# Side-chain replacements in a nanobody designed against an endonuclease

Our target is an endonuclease, possibly just one domain of it: MGAVSTSLIEEARTIFSNLGYEVTDDGEELRAERKWRTVHVTTADPEQAATHGQLRCFVARAERAAEVRQRLLAAEPEYDWAVVSVDDDDYRVLHPDADVLPAP

Our starting nanobody, numbered sequentially like the target, is: EVQLVESGGGLVQAGGSLRLFCAASGFTSNHYISAWLRQAPGKRREWVADIFAGGTTNYADSVKDRFTISRDNAKNTVSLQMNSLKPEDTAIYFCARFLFYVVLLGLEDNENLKYWGQGTQVTVSS

This is the structural model for those sequences.
């Protein structure tokens, strides 16, 4: 009951920092930079989020991540996107195509 | 069954040009990043260029301004126009496809997360 809560956007900042991104604020979103790539990171719903940029990542709690993915699939945005599903100390990535990933 | 097949390789004199093609079949999605990599004898495979699903293109410094990656969605092909070729461009050229999450998670060195063609030889003579 007394657990310290961390906002979803701050969990996103930590995830991307641990992945080696330089993370800065960009209004209500994060800008995550690594090498020559810039990823725009948001916790907003797909319909509320900005649509600019080439690479966008939507971060959502695990219980909502599949819904966010479905809304993105329906919206068919022109940018490349992925959904990061956050569950406690863990996360996983949902992508627009759920076909078979390359097998080892 | 997905498949990538490269073509257009060959022998060319320094200063010349070649155009490589990568034909894709069996893919059910247009959300893949397409890339060209190359491997010279005795060297690691190196990234050359890529094109993201949304159309953004990126190039290695060693080929910038000489190579152009492009995509023809109607033919499901990706091509690499190579101009002003140098002997150091000699390599087997591979096309690859992978999902955005591979880039997102910094997993570009994991070859098992990508689909690969068999490669096409480019030889640039002096």
């Amino acid at each position: 009951m007394g657990a310290v809560s961390t906002s979803l956007i701050e969990e996103a900042r930590t995830i991307f920092s641990n992945l080696g991104y330089e993370v800065t604020d960009d209004g209500e979103e994060l800008r995550a930079e690594r090498k020559w790539r810039t990823v725009h990171v948001t916790t907003a719903d797909p319909e509320q989020a900005a649509t600019h940029g080439q690479l966008r990542c939507f971060v959502a709690r695990a219980e909502r991540a599949a819904e966010v993915r479905q809304r993105l699939l329906a919206a068919e945005p022109e940018y490349d996107w992925a959904v990061v599903s956050v569950d406690d100390d863990d996360y996983r990535v949902l992508h627009p195509d759920a076909d078979v990933l390359p097998a080892p | 069954e997905v498949q990538l097949v490269e073509s257009g390789g060959g022998l060319v004199q320094a200063g010349g040009s070649l155009r490589l093609f990568c034909a894709a079949s069996g893919f059910t999605s247009n959300h893949y990043i397409s890339a060209w990599l190359r491997q010279a004898p005795g060297k690691r495979r190196e990234w050359v260029a890529d094109i993201f699903a949304g159309g953004t293109t990126n190039y290695a410094d060693s080929v910038k301004d000489r190579f152009t990656i492009s995509r023809d969605n109607a033919k499901n092909t990706v091509s690499l126009q190579m101009n002003s070729l140098k002997p150091e461009d000699t390599a087997i050229y591979f096309c690859a496809r992978f999902l955005f999450y591979v880039v997102l998670l910094g997993l570009e060195d994991n070859e098992n997360l990508k689909y690969w063609g068999q490669g096409t030889q480019v030889t640039v003579s002096s």

Nothing here is measured in a laboratory: the structures are predicted, and each effect is judged from the computed interface.

1. We begin with two replacements in the binder, Y32->W in CDR1 and L113->I in CDR3, and predicted binding is reduced. Y32 only grazes the target's D97, whereas the larger tryptophan rests on target P102. Position 113 has no lasting contact with either side chain. Among other shifts, binder Y101 leaves target L101, so the tryptophan may be disturbing the target's C-terminal tail, though we cannot separate the two replacements. We keep the starting design.

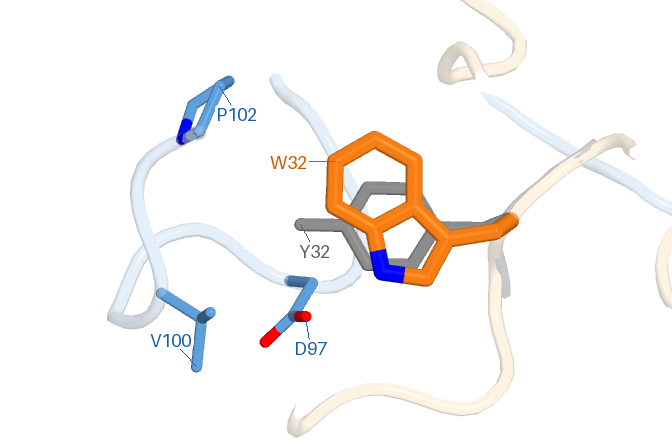
Y32->W near target D97, V100 and P102, with the old side chain gray, the new one orange and target residues blue. These views use one predicted model apiece and draw its polar contacts as dashes; a bond that most other predictions lack is treated as absent in the text.

2. Now take S29->D together with Y32->R, both in CDR1. Computed binding goes down sharply. In the running best, S29 hydrogen-bonds to the target's D97, and Y32 brushes the same residue. The mutant cannot be placed reliably, so we have no new contacts to inspect. Repulsion between the new aspartate and D97 is plausible, but the arginine could also contribute.

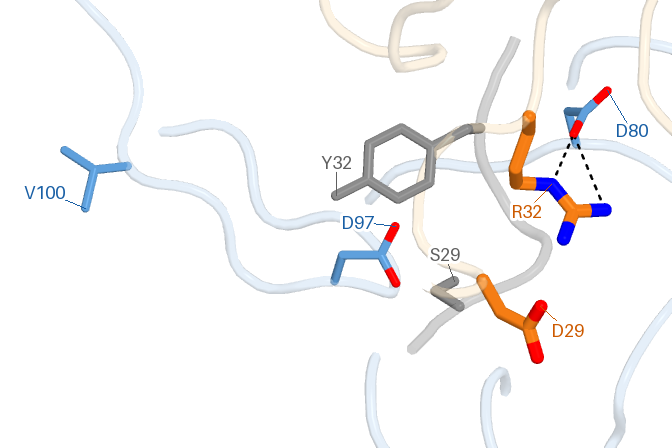
S29->D and Y32->R, shown with target D80, D97 and V100.

3. With H31->N, also in CDR1, predicted binding is essentially unchanged. Both side chains lie against the target's P96, and asparagine adds a hydrogen bond to the backbone of target D97. That bond may only repay the cost of taking polar groups away from water. H31 stays.

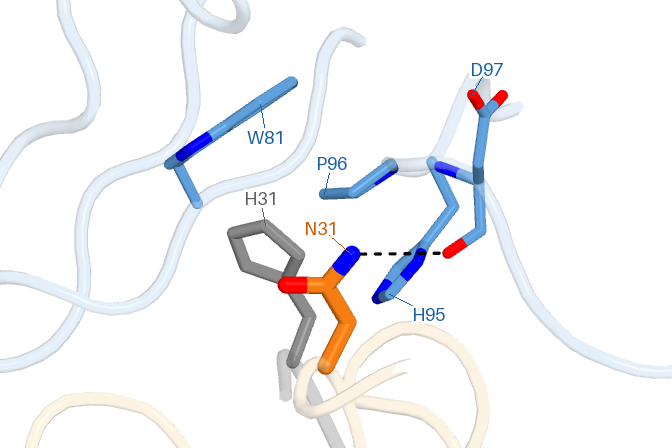
H31->N beside target W81, H95, P96 and D97.

4. Moving to CDR3, we combine L104->N with L113->F and get a far poorer predicted binder. L104 ordinarily sits among the target's F16, V39 and C57, its backbone hydrogen-bonded to target Y21, while L113 has no regular partner. No dependable complex emerges for the mutant. A polar amide should fit badly in that hydrophobic pocket, although the phenylalanine may share the blame.

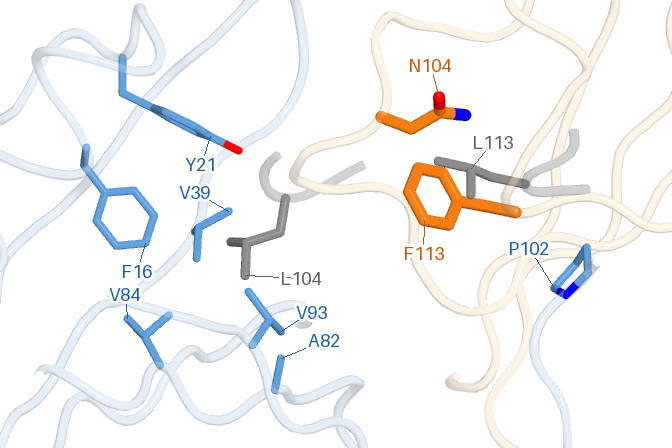
L104->N and L113->F, laid onto the earlier design's pose, with target F16, Y21, V39, V93 and P102.

5. The CDR3 pair F100->K and L104->M is strongly disfavored by the calculation. Binder F100 nestles against the target's L55, D80, W81 and A82, and the mutant's position is too uncertain to tell us what takes over. Lysine puts a charge into largely nonpolar surroundings, which seems the harsher change, but the flexible methionine is not tested alone.

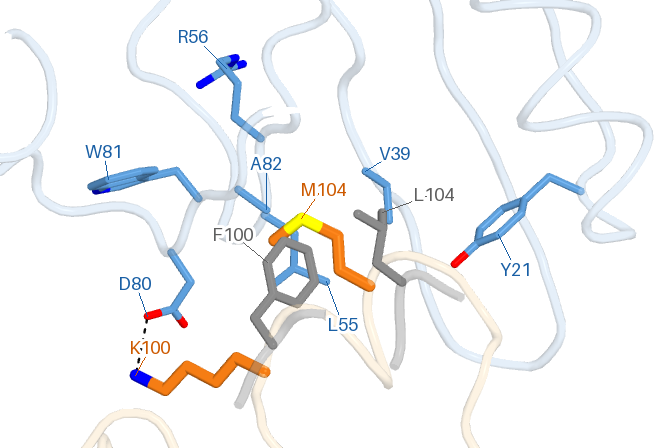
F100->K and L104->M among target Y21, V39, L55, D80, W81 and A82.

6. What about F52->K, alone, in CDR2? The modelled interaction gets much weaker. The phenylalanine lies across the target's L55 and D80; with lysine, the prediction settles on no trustworthy arrangement. We might expect lysine to pair with D80, but the ring's broad nonpolar face appears to matter more, and the target's nearby R37 may repel a positive charge.

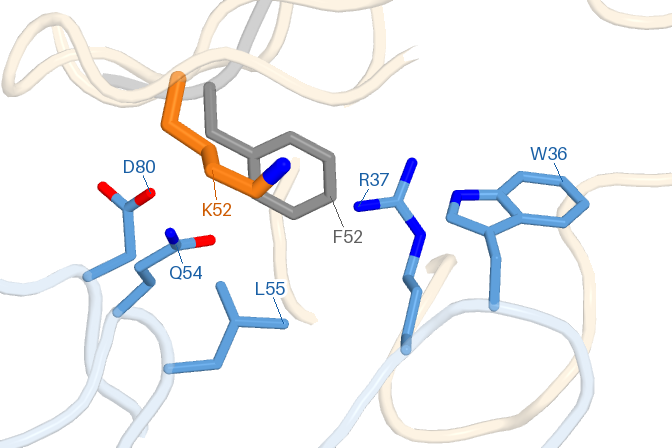
F52->K with target W36, R37, Q54, L55 and D80.

7. Staying in CDR2, G54->F leaves computed binding about where it was. The backbone hydrogen bond to the target's D80 survives, and the new ring reaches target E78 and Y79. There is evidently room for a large side chain, yet the added contact brings no clear gain. The starting design remains the running best.

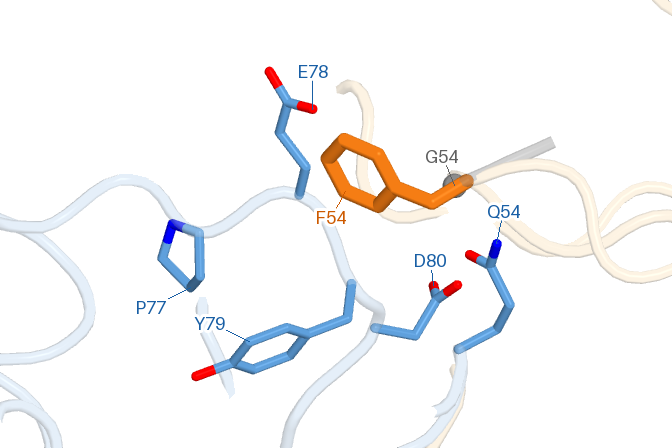
G54->F alongside target Q54, P77, E78, Y79 and D80.

8. Next comes N58->W in CDR2, and predicted binding is improved. The partner is the target's W36 both before and after. What probably changes is the quality of that contact, since an indole offers a neighboring aromatic ring much more nonpolar surface than a small amide does. We carry W58 forward in the new running best.

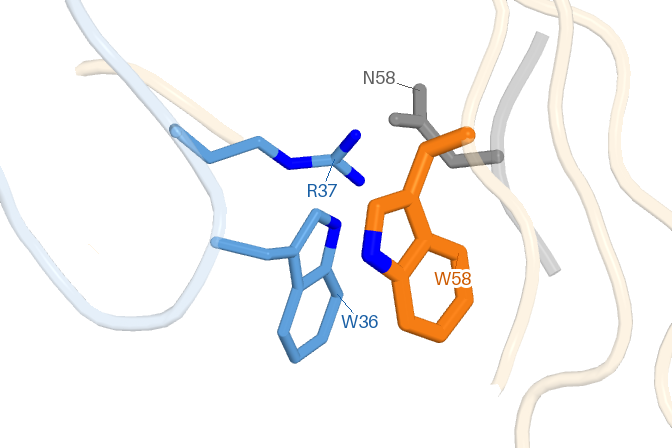
N58->W next to target W36 and R37.

9. On that background, L99->N in CDR3 makes the modelled interaction weaker. Leucine leans on the target's H95, while asparagine touches target V100 instead. The neighboring binder residue, F100, also loses its backbone hydrogen bond to H95. We can infer that leucine helps hold this stretch of CDR3 against the start of the target's tail, and we retain it.

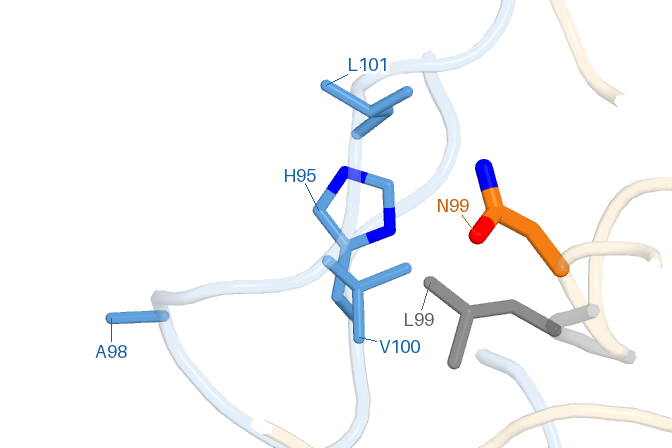
L99->N with target H95, A98, V100 and L101.

10. Here we make F100->L and V103->I in CDR3, and computed binding goes down. Leucine still reaches the target's L55 and W81 and touches H95, but gives up D80, A82 and the backbone bond to H95. Isoleucine stays against target R37 but lacks valine's backbone bond to target Y21. Binder L104 also slips off target C57. New polar contacts elsewhere do not compensate, suggesting that shape matters here as well as hydrophobicity.

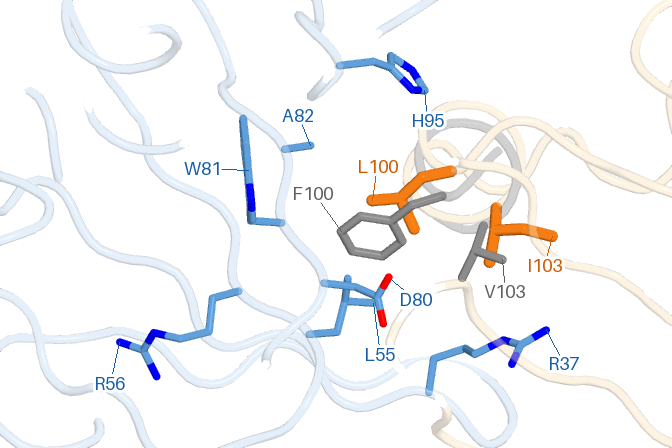
F100->L and V103->I amid target R37, L55, D80, W81, A82 and H95.

11. Pairing F52->Y in CDR2 with Y101->P in CDR3 gives a poorer predicted binder. Residue 52 keeps the target's L55 but trades R37 and D80 for Q54; residue 101 keeps the target's H95 but trades P102 for V93. Binder G54, F100 and V103 all lose backbone hydrogen bonds to the target. Proline restricts the backbone and could reshape the loop, though the new hydroxyl at 52 may matter too.

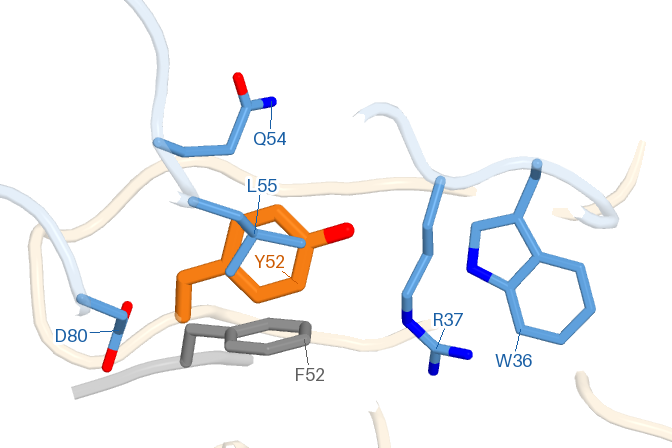
F52->Y near target W36, R37, Q54, L55 and D80.

12. We return to G54->F, now with Y101->S, and the calculation favors this mutant. F54 meets the target's E78 and Y79, giving up the backbone bond to D80. Where Y101 lay against target H95 and P102, serine hydrogen-bonds to H95 and touches V93 and P104. Binder F100 loses its bond to H95, but binder V102, L105 and L113 all gain contact with target P104. Perhaps the smaller residue lets the tail settle onto CDR3. G54->F alone was neutral on an earlier background, which points toward serine without isolating it. Both replacements enter the running best.

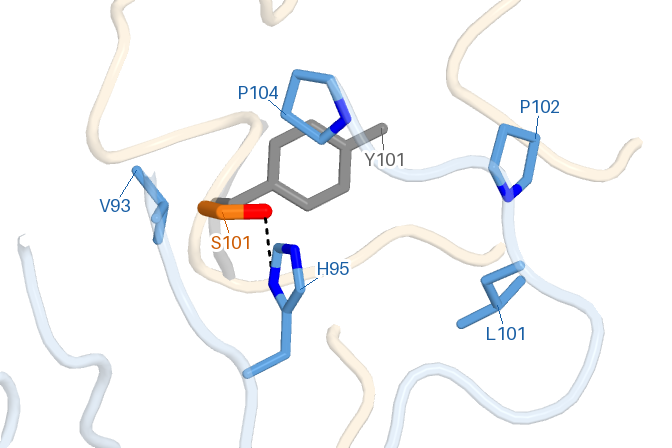
Y101->S with target V93, H95, L101, P102 and P104.

13. Back in CDR1, H31->Y reduces predicted binding. Tyrosine keeps histidine's contact with the target's P96 and extends to D97. However, binder T28 loses its hydrogen bonds to target D99, and binder L99 parts from target A98. The larger ring seems to gain its local contact by displacing the tail, so we keep histidine.

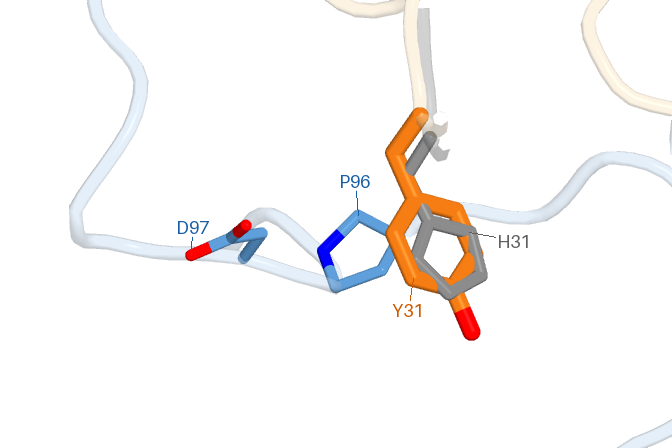
H31->Y beside target P96 and D97.

14. When we try L99->F in CDR3, the modelled interaction gets far weaker. By now the leucine touches the target's H95, A98, L101 and A103, and phenylalanine retains only H95 and A98. Binder V2 and F27 also lose their hold on target V100, and F27 on target L101, despite some new contacts elsewhere. A rigid ring is probably the wrong shape for the tail to close around.

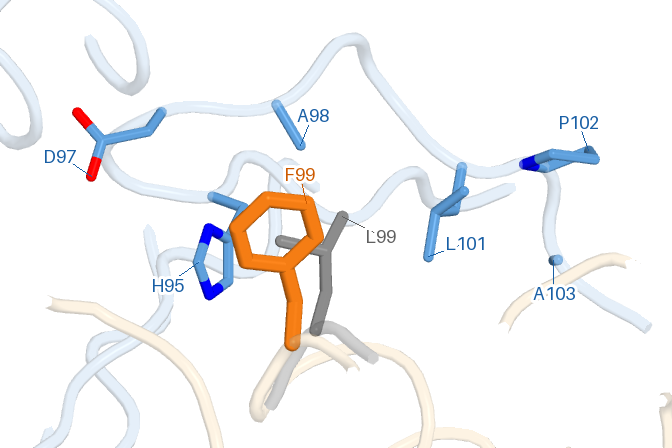
L99->F among target H95, D97, A98, L101, P102 and A103.

15. The mutant carrying V103->Y and E108->Q in CDR3 is disfavored by the calculation. Tyrosine preserves the contact with the target's R37 and the backbone bond to R34, but not the one to Y21. Neutral glutamine cannot keep glutamate's salt bridge to target R34, and merely skims R34 and K35. Binder V2 and F27 again release the tail. Added bulk, lost charge or both could be responsible.

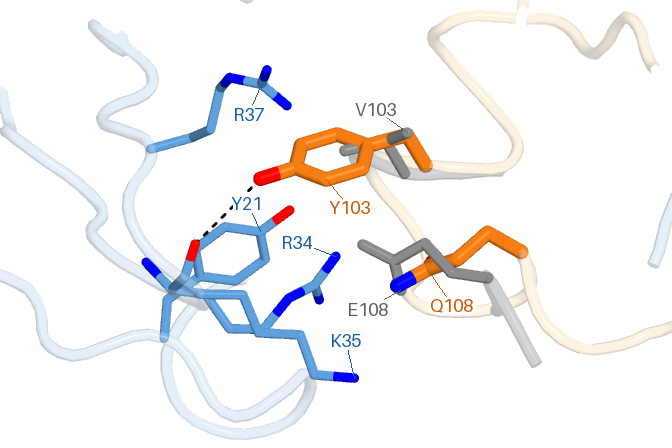
V103->Y and E108->Q with target Y21, R34, K35 and R37.

16. Consider T28->G in CDR1 with F54->N in CDR2: computed binding falls steeply. T28 hydrogen-bonds to the target's D99 through both backbone and side chain, whereas glycine makes no persistent contact. N54 exchanges the ring's contacts with target E78 and Y79 for hydrogen bonds to Q54 and D80. Binder V2 and F27 come off the tail here too. Since position 54 has accepted both glycine and phenylalanine, losing threonine is the likelier cause, but that remains an inference.

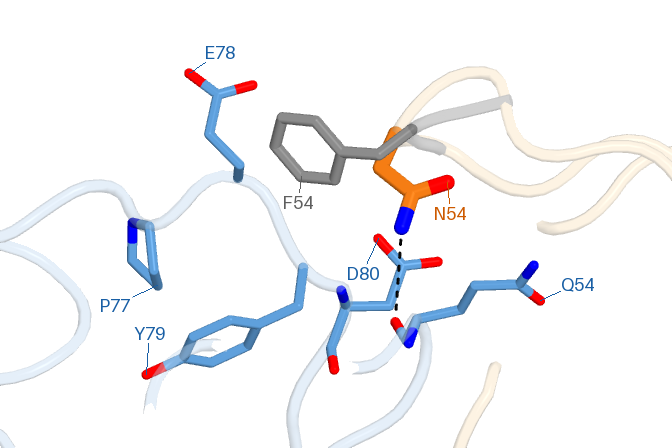
F54->N near target Q54, P77, E78, Y79 and D80.

17. With T56->L in CDR2 and L104->I in CDR3, the modelled interaction gets stronger. Leucine keeps threonine's contact with the target's Q54 and adds the nonpolar L55. Isoleucine loses target V39 but retains F16, C57, V93 and the backbone bond to Y21. Elsewhere, binder R97 meets target L101, and binder E108 gains a salt bridge to target R37. Better hydrophobic fit at either position could explain the result, and we keep both replacements.

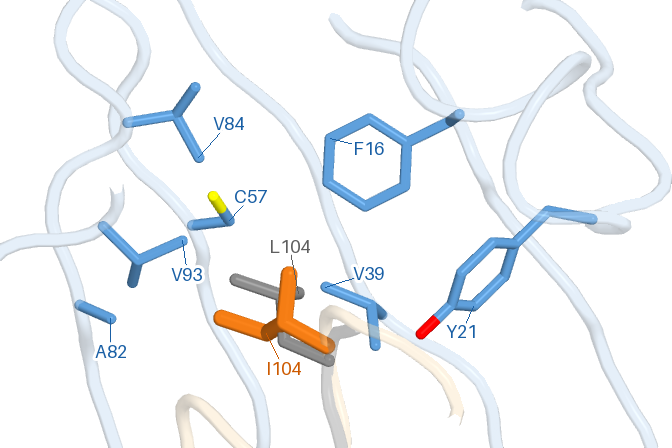
L104->I surrounded by target F16, Y21, V39, C57, A82, V84 and V93.

The overall best design therefore carries G54->F, T56->L, N58->W, Y101->S and L104->I. It is a far better predicted binder than the start, and its interface is modelled with confidence.

Here is its sequence: EVQLVESGGGLVQAGGSLRLFCAASGFTSNHYISAWLRQAPGKRREWVADIFAFGLTWYADSVKDRFTISRDNAKNTVSLQMNSLKPEDTAIYFCARFLFSVVILGLEDNENLKYWGQGTQVTVSS

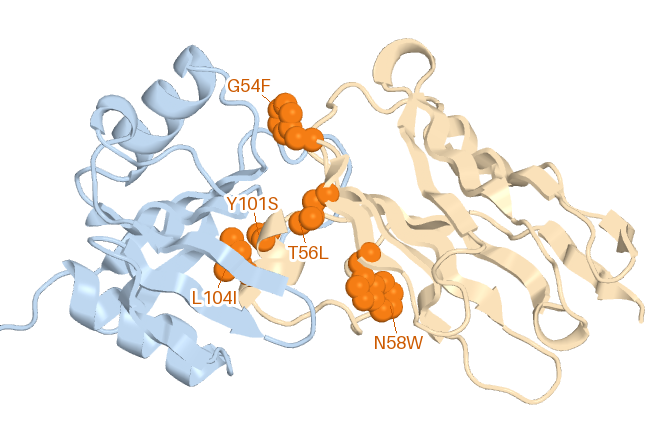
The whole final complex, with the target pale blue, the binder pale orange and side chains that differ from the start as orange spheres.

So what does this target want? The predictions favor a hydrophobic center supplied by the binder's CDR3: phenylalanine at 100 against target L55, W81 and A82, and leucine or isoleucine at 104 against target F16, C57 and V93. In CDR2 they favor phenylalanine at 52 and, as the one gain traced to a single replacement, tryptophan at 58 against target W36. Leucine fits at binder position 56, and 54 accommodates either glycine or a ring.

Along the target's tail, the favored design uses leucine at 99, a small hydrogen-bonding serine at 101, threonine at 28 and a modestly sized residue at 31. Its acidic D50, E108 and D109 face the target's basic patch of R34, K35 and R37, while the backbone at binder positions 103 and 104 bonds to target Y21.

The predictions argue against lysine at binder position 52, tyrosine at 31, and either asparagine or phenylalanine at 99. With less certainty, because the replacements came in pairs, they also discourage charged or polar side chains at 100 and 104, an acid at 29, glycine at 28, proline at 101, extra bulk at 103 and loss of the charge at 108. An added contact is no guarantee of better predicted binding, so always check what the rest of the interface gives up for it.